# A minibinder for N5-carboxyaminoimidazole ribonucleotide mutase

Target sequence: MVKVGMPKVGIIMGSDSDLPVMKEAAKVLEDFEVDYEMKVISAHRTPERLHEYARTAEERGIEVIIAGAGGAAHLPGVLAALTMIPVIGVPIKSKALNGLDSLLSIVQMPPGIPVATVGIDGAKNAALLALEILSIKYPEIKEKLKKYREDMKRKVEEKSKKLEELGWRKYLEG

Starting binder, 76 residues: GKEMRKKMFEILEKAAKEFIEKAKKNFPKEQADALEEELDEDLESFSKFGKLMTDEEIIRYFLSMKGFIKALMKLQ

The two are predicted to dock like this:
């Protein structure tokens, strides 16, 4: 599935209810053939597991952590305080404020402990950001990202050409 | 120390209660109730996980939570 000797990405979330969002990060990493692990770890229900994860992740080969936070969960910030591994926080849509609470819980970090943050439910972009970080050290990942971006450009140009040829009414009608 | 951690918890608890009191006036009941549940869970997590942190680490966690509650207050 993934290549031996590649870096590993950690995907963690506080509840399995976050998995529908966080699986999108896993899918991107699989497409790029980058090794990853997924874990559900709660600061209030499994605090010893969270502490152990943060202290051991680097020696286990983790080079980037993607942490999902639904509601006012401070999981990404807690991880960032305990490890030197880059942490990317994914705010997840919540019942209370539809993810604005999640976003604020991640971005309100004191100076000195950064968390890279993506948009609400933005697990795909979190994985792409993790890949960009890794691409500094791993040329194979950089080449795959270059192809990914060339593919996006080509697809946009094809859509624009089709719209120019058909006009907006026929384009939307099929 | 333990006295510093107790004081930090009391500060967060007071700030959370102040926010929830306003939230009950300014948000629909369902949203205010959900915010209260979130903040109660946050305070529990601070207390439980803080025991595993050094003083420097828990101060940073405290500042993060304090900043979060202050940002919520600005949403009215």
């Amino acid at each position: 599935m993934v290549k031996v000797g590649m870096p590993k990405v950690g995907i963690i979330m506080g509840s399995d209810s976050d998995l529908p969002v966080m699986k999108e990060a896993a899918k991107v990493l699989e497409d790029f053939e980058v090794d990853y692990e997924m874990k559900v770890i709660s600061a209030h229900r499994t605090p010893e597991r969270l502490h152990e994860y943060a202290r051991t992740a680097e020696e286990r080969g983790i080079e980037v952590i993607i942490a999902g936070a639904g509601g006012a969960a401070h999981l990404p910030g807690v991880l960032a305080a305990l490890t030197m591994i880059p942490v990317i926080g994914v705010p997840i849509k919540s019942k209370a404020l539809n993810g604005l609470d999640s976003l604020l819980s991640i971005v309100q970090m004191p100076p000195g402990i950064p968390v890279a943050t993506v948009g609400i439910d933005g697990a795909k972009n979190a994985a792409l950001l993790a890949l960009e970080i890794l691409s500094i050290k791993y040329p194979e990942i950089k080449e795959k990202l270059k192809k990914y971006r060339e593919d996006m450009k080509r697809k946009v140009e094809e859509k624009s050409k089709k719209l120019e040829e058909l006009g907006w009414r026929k384009y939307l009608e099929g | 120390g333990k006295e510093m951690r107790k004081k930090m918890f009391e500060i967060l608890e007071k700030a959370a209660k102040e926010f929830i009191e306003k939230a009950k006036k300014n948000f629909p009941k369902e949203q205010a109730d959900a915010l209260e549940e979130e903040l109660d869970e946050d305070l529990e997590s601070f207390s439980k996980f803080g025991k595993l942190m050094t003083d420097e680490e828990i101060i940073r966690y405290f500042l993060s939570m304090k900043g979060f509650i202050k940002a919520l207050m600005k949403l009215q």

The binder meets this purine biosynthesis enzyme mainly through its second and third helices. Helix 2 runs from the target's Ala96 and Leu97, past His44, to a patch around Pro47 and Leu50. Helix 3 lies across the target's His74, Leu104 and the loop from Gln108 to Ile113.

All structures and binding effects here are computed predictions, with nothing measured. Each variant builds on the running best and is compared with it. Substitutions always refer to the binder.

## Helix 3, from Leu104 to the Gln108 loop

The first variant pairs Glu41Lys with Leu72Gln. Glu41 grazes the target's His44, and Leu72 just reaches its Leu97 and Leu104. The predicted effect is strongly negative, and no reliable binding arrangement emerges. A charge reversal or a polar group beside two leucines could each be responsible.

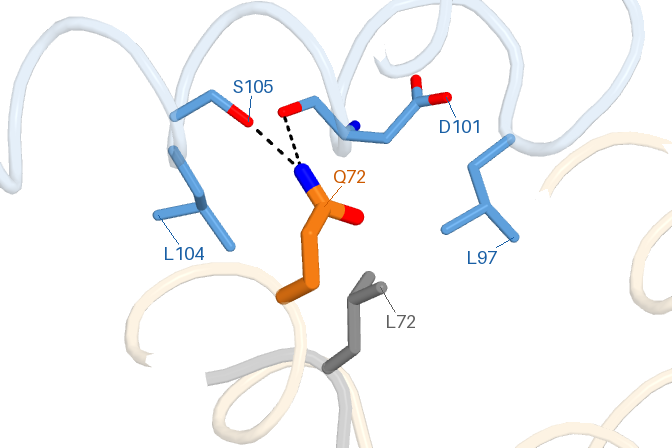
Leu72Gln near the target's Leu97 and Leu104, with the old side chain gray, the new one orange and target residues blue. These views use one predicted model apiece and draw its polar contacts as dashes; only those that persist from model to model count as bonds in the text.

Ser64Asn changes a serine that hydrogen bonds to the backbone of the target's Gln108. By the model, this variant is more likely to bind, and it becomes the running best. Asn64 keeps that bond, adds another to the target's Ser105 backbone, and packs against its His74 and Met109. The longer amide probably reaches a partner that the hydroxyl cannot.

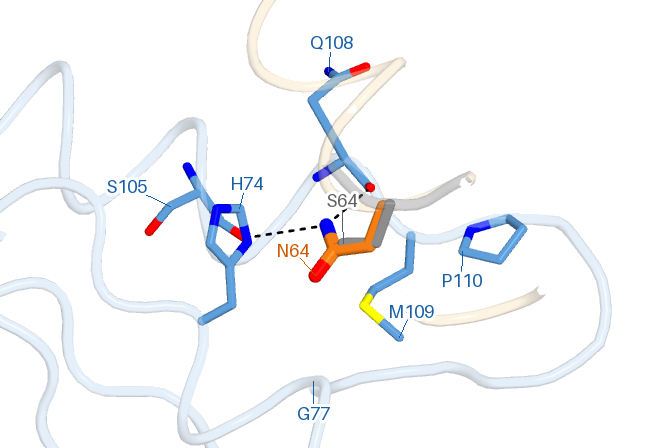
Ser64Asn among the target's His74, Ser105, Gln108 and Met109.

Next, Asn64Thr replaces that amide, while Leu72Phe enlarges the leucine at the edge of the target's Leu97 and Leu104. Binding becomes far less likely in the model. Phe72 packs on both leucines and the target's Asp101, but Thr64 retains only the Met109 contact. Losing both backbone bonds is a plausible cause, though the phenylalanine may contribute.

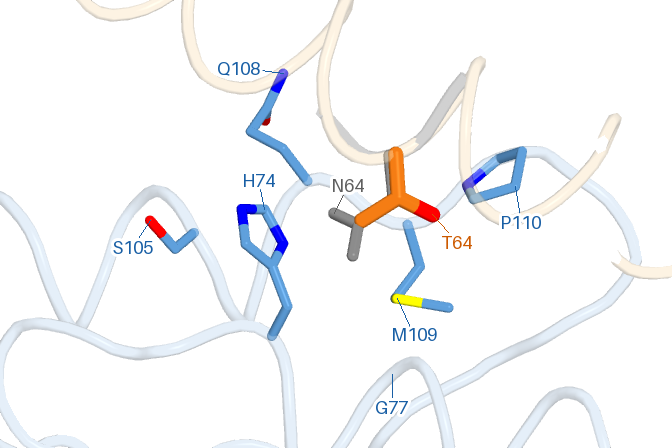
Asn64Thr beside the target's Ser105, Gln108 and Met109.

Ala34Ser alters a residue resting on the target's Ala96, and Asn64Ser restores the original serine in place of the doubly bonded amide. The predicted effect is negative. Ser34 still touches Ala96, while Ser64 keeps only the bond to Gln108. Since serine already trailed asparagine here, that reversal may be explanation enough.

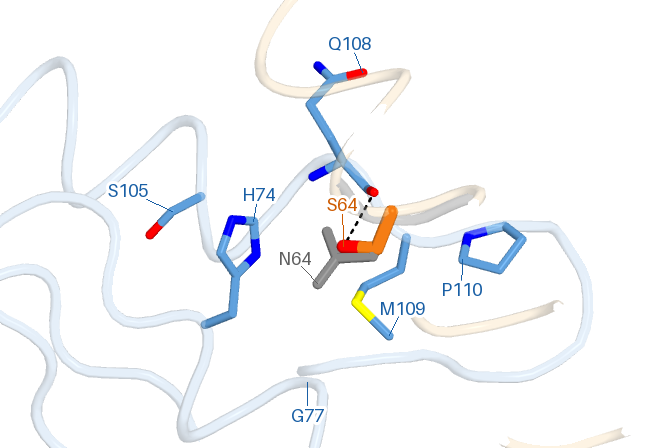
Asn64Ser near the target's Ser105 and Gln108.

Asn64Trp puts a large ring at the same position, between the target's His74 and Met109. The model makes this variant much less likely to bind. Trp64 touches the target's Ala73, His74, Ser105 and Met109 and keeps the Ser105 bond, but loses the one to Gln108. The binder's Met65 and Phe68 also lose contact with His74, suggesting that the ring crowds its neighbors.

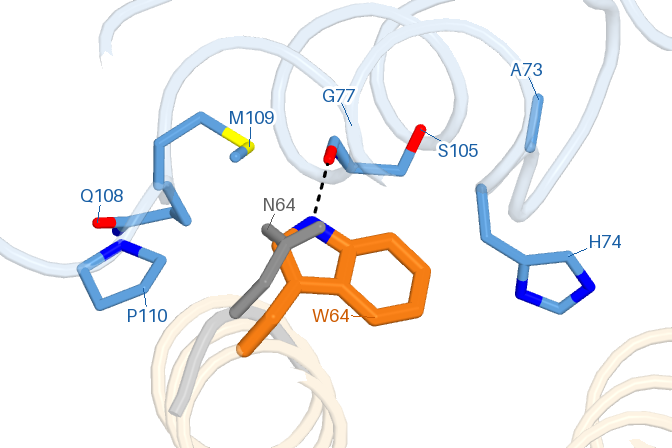
Asn64Trp against the target's Ala73, His74, Ser105 and Met109.

## His44 and the margins of the site

Glu30Asp shortens a residue with no stable target contact, and Ser45Trp enlarges one that sits against the target's His44. Together they have a negative predicted effect. Asp30 stays off the interface, while Trp45 spreads over the target's Ala43, His44 and Val78. The ring may be too bulky here, although aspartate could also weaken the binder's helix.

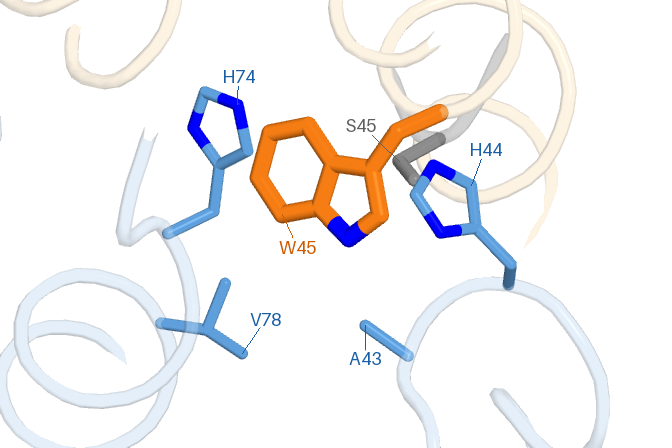
Ser45Trp beside the target's Ala43, His44 and Val78.

Lys24Arg changes a helix 1 residue that has no lasting contact with the target. The predicted effect is neutral, so the running best stands. Arg24 preserves the charge and likewise stays clear of the target.

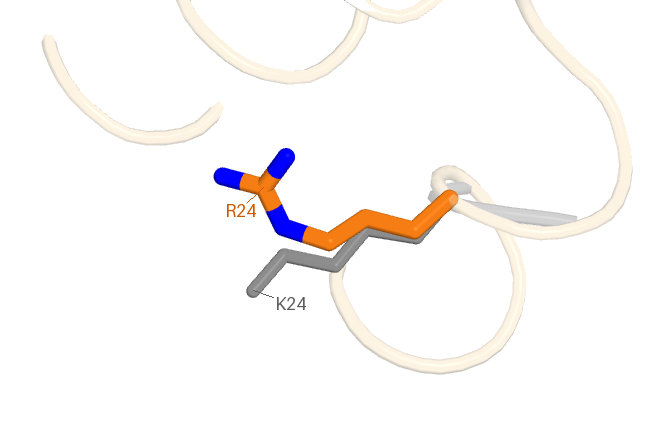
Lys24Arg, with no target residue close enough to be drawn.

Glu41Lys returns, now with Leu72Arg, at the positions that brush the target's His44 and its Leu97 and Leu104. By the model, the pair is far less likely to bind, and no dependable complex forms. Arginine seems a poor match for leucines, but Glu41Lys appears in both variants that lose the complex, so the cause remains open.

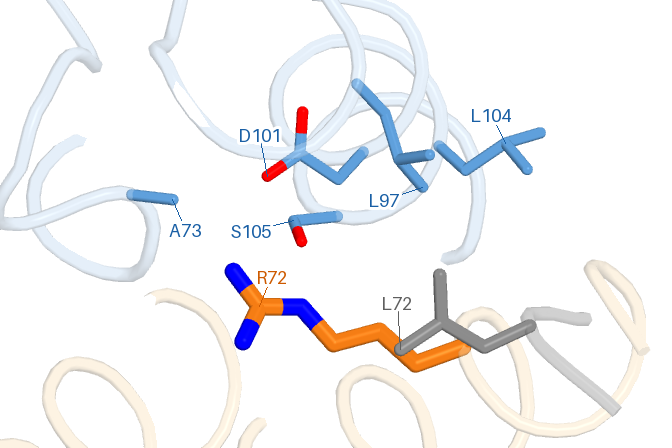
Leu72Arg near the target's Leu97, Asp101 and Leu104.

Ser45Ala removes a hydroxyl next to the target's His44, and Arg60Asn shortens a side chain lying on its Ile113. The predicted effect is positive, and both substitutions join the running best. Ala45 touches the target's Ala43 as well as His44, and Asn60 adds Pro110 to the Ile113 contact. Smaller side chains may fit more closely, and alanine favors helices, but the two contributions cannot be separated.

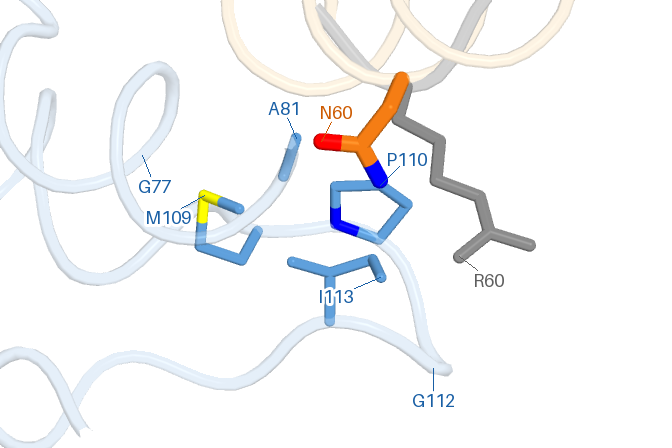
Arg60Asn beside the target's Pro110 and Ile113.

Gln31Asn and Glu44Ile change two hydrogen bonding residues: Gln31 bonds to the target's Ala96 backbone, and Glu44 to its His44. The result is a large negative effect on predicted binding. Asn31 keeps its bond, whereas Ile44 has no steady partner, and the binder's Ala45 and Phe49 shed contacts. Losing the polar link to His44 may loosen this stretch of helix 2.

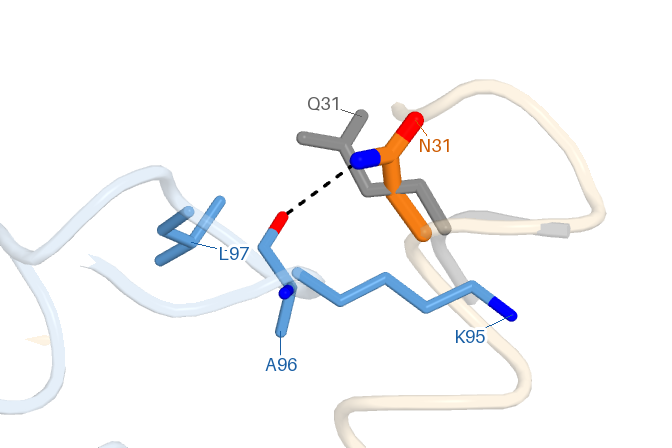
Gln31Asn next to the target's Lys95, Ala96 and Leu97.

## The Pro47 patch and the surface around His74

Asp42Tyr replaces a residue that touches the target's Ala72 and hydrogen bonds to its His74. Alongside it, Phe49Tyr alters a ring lying among the target's Pro47, Leu50, His51, Val78 and Leu82. This variant is less likely to bind, by the model. Tyr49 bonds to the target's Ala43 backbone but leaves His51 and Leu82. Tyr42 still packs, yet neither it nor the binder's Asn64 now bonds to His74, a loss that may outweigh the gain.

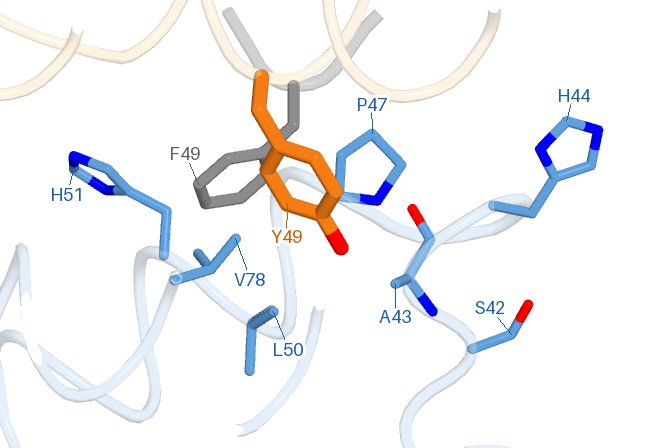
Phe49Tyr among the target's Ala43, Pro47, Leu50 and Val78.

Leu72Ile, on its own, reshapes the side chain that skims the target's Leu97 and Leu104. Its predicted effect is negative. Ile72 packs on Leu104 alone, and the contacts offer little explanation. Branching near the backbone may suit the helix less well.

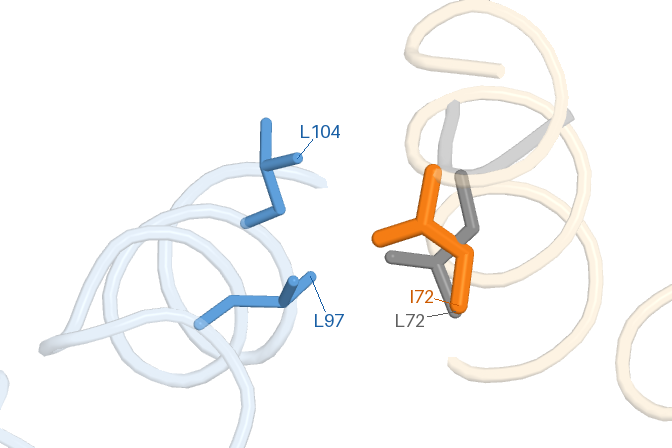
Leu72Ile beside the target's Leu97 and Leu104.

Gly67Arg adds a side chain where the binder only grazes the target's Gln108. Phe68Tyr adds a hydroxyl to the ring touching the target's Ala72, His74, Asp101, Leu104 and Ser105. The model finds binding about as likely as before, and neither is kept. Tyr68 retains those partners, and Arg67 lies along the target's Gln108 to Pro110, bonding to the loop's backbone. The binder's Asp42 loses its His74 bond, perhaps offsetting that gain.

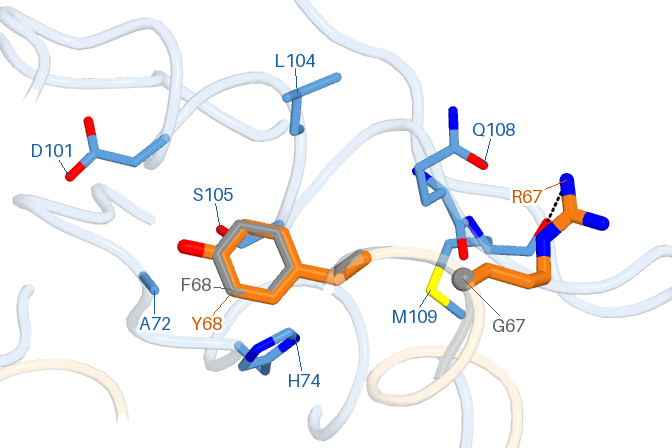
Phe68Tyr and Gly67Arg along the target's His74, Leu104, Gln108 and Met109.

Phe49Met exchanges the ring on the target's Pro47 patch for a flexible chain, while Met65Ile changes a residue packed against its His74. Binding is more likely by the model, making this the new running best. Ile65 keeps the His74 contact, and Met49 touches the target's Ala43, Pro47 and Leu50. The binder's Lys48 now bonds to the target's His44 backbone, and its Met53 reaches Leu82. Removing the ring may let these neighbors settle in, though Ile65 could share the credit.

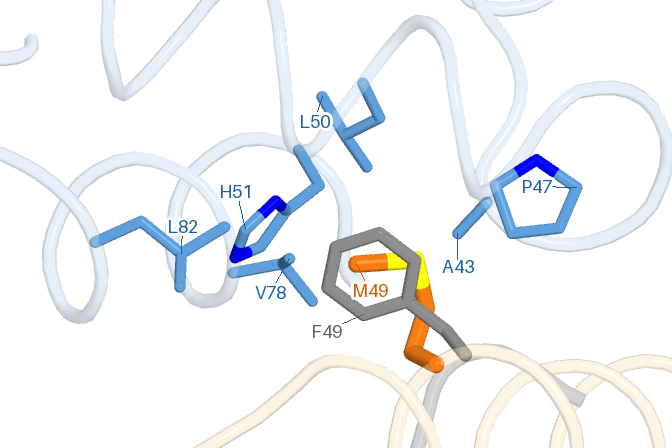
Phe49Met beside the target's Ala43, Pro47 and Leu50.

## Polar contacts along the rim

Glu44Arg reverses the charge of the residue bonded to the target's His44, and Gly67Phe places a ring where glycine scarcely meets its Gln108. The predicted effect is negligible, and the running best is unchanged. Arg44 maintains the hydrogen bond, suggesting that reach and polarity matter more than charge. Phe67 covers the target's Gln108, Met109 and Pro110, again adding contact there without an evident benefit.

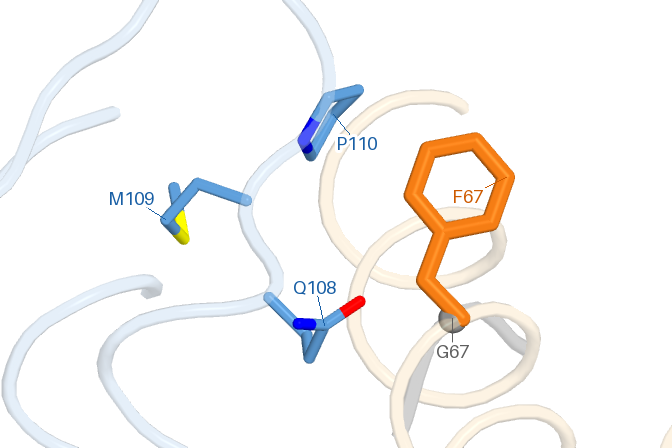
Gly67Phe over the target's Gln108, Met109 and Pro110.

Glu44Asp shortens the partner of the target's His44, and Met53Glu puts a charge in the loop position resting on its Leu82. The model rates this pair less likely to bind. Asp44 loses steady contact, apparently too short, while Glu53 leaves Leu82 to hydrogen bond with the target's His51. Either loss could account for the decline.

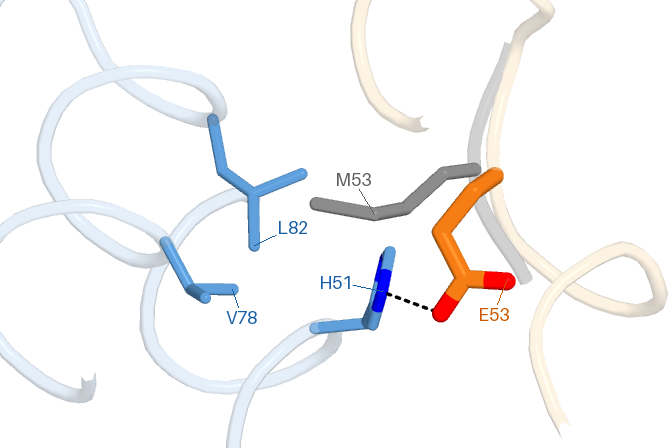
Met53Glu near the target's His51, Val78 and Leu82.

Glu38Val replaces a residue that packs on the target's Gly71 and Ala72, bonds to the Ala72 backbone, and sits near the like charge of its Asp101. The predicted effect is negative. Val38 keeps only the Ala72 packing, and the binder's Gln31 loses its bond to the target's Ala96. Those interactions seem to be worth more than relief from the repulsion.

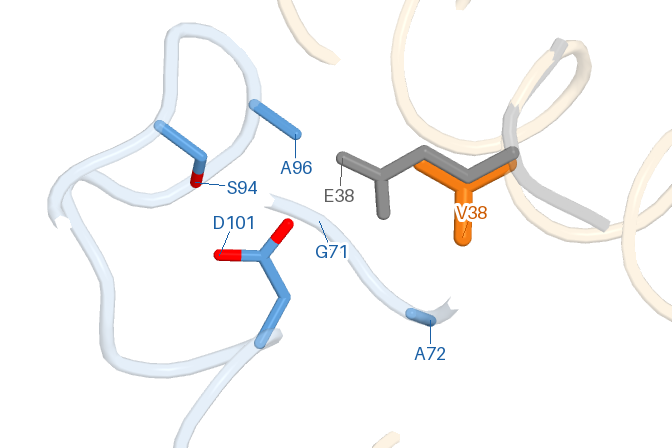
Glu38Val near the target's Gly71, Ala72 and Asp101.

## What this surface asks of a binder

The best design overall carries Ser45Ala, Phe49Met, Arg60Asn, Ser64Asn and Met65Ile. By the model, it is far more likely to bind than the starting design, and its interface is confidently predicted.

Final sequence: GKEMRKKMFEILEKAAKEFIEKAKKNFPKEQADALEEELDEDLEAFSKMGKLMTDEEIINYFLNIKGFIKALMKLQ

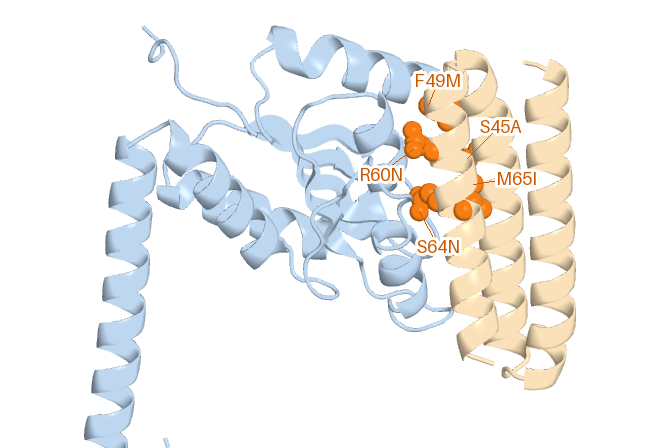
The final complex, with the target pale blue, the binder pale orange and side chains that differ from the start as orange spheres.

The predictions most clearly favor asparagine at binder position 64, where it bonds to the target's His74 and the backbone of Ser105 and Gln108. Beside it, an aromatic ring at 68 spans the target's His74 and Leu104, and leucine remains the preferred residue at 72.

On helix 2, they favor Glu38 for the target's Ala72 backbone, Asp42 for its His74, and a long polar side chain at 44 for its His44. Small Ala45 with Asn60, and flexible Met49 with Ile65, are supported as pairs, while Met53 supplies nonpolar contact with the target's Leu82.

The predictions argue against tryptophan at 64, probably against bulk at 45, and for caution with lysine at 41 or polar residues at 72. Filling position 67 shows no clear gain. Above all, they disfavor giving up a well-placed hydrogen bond for extra packing.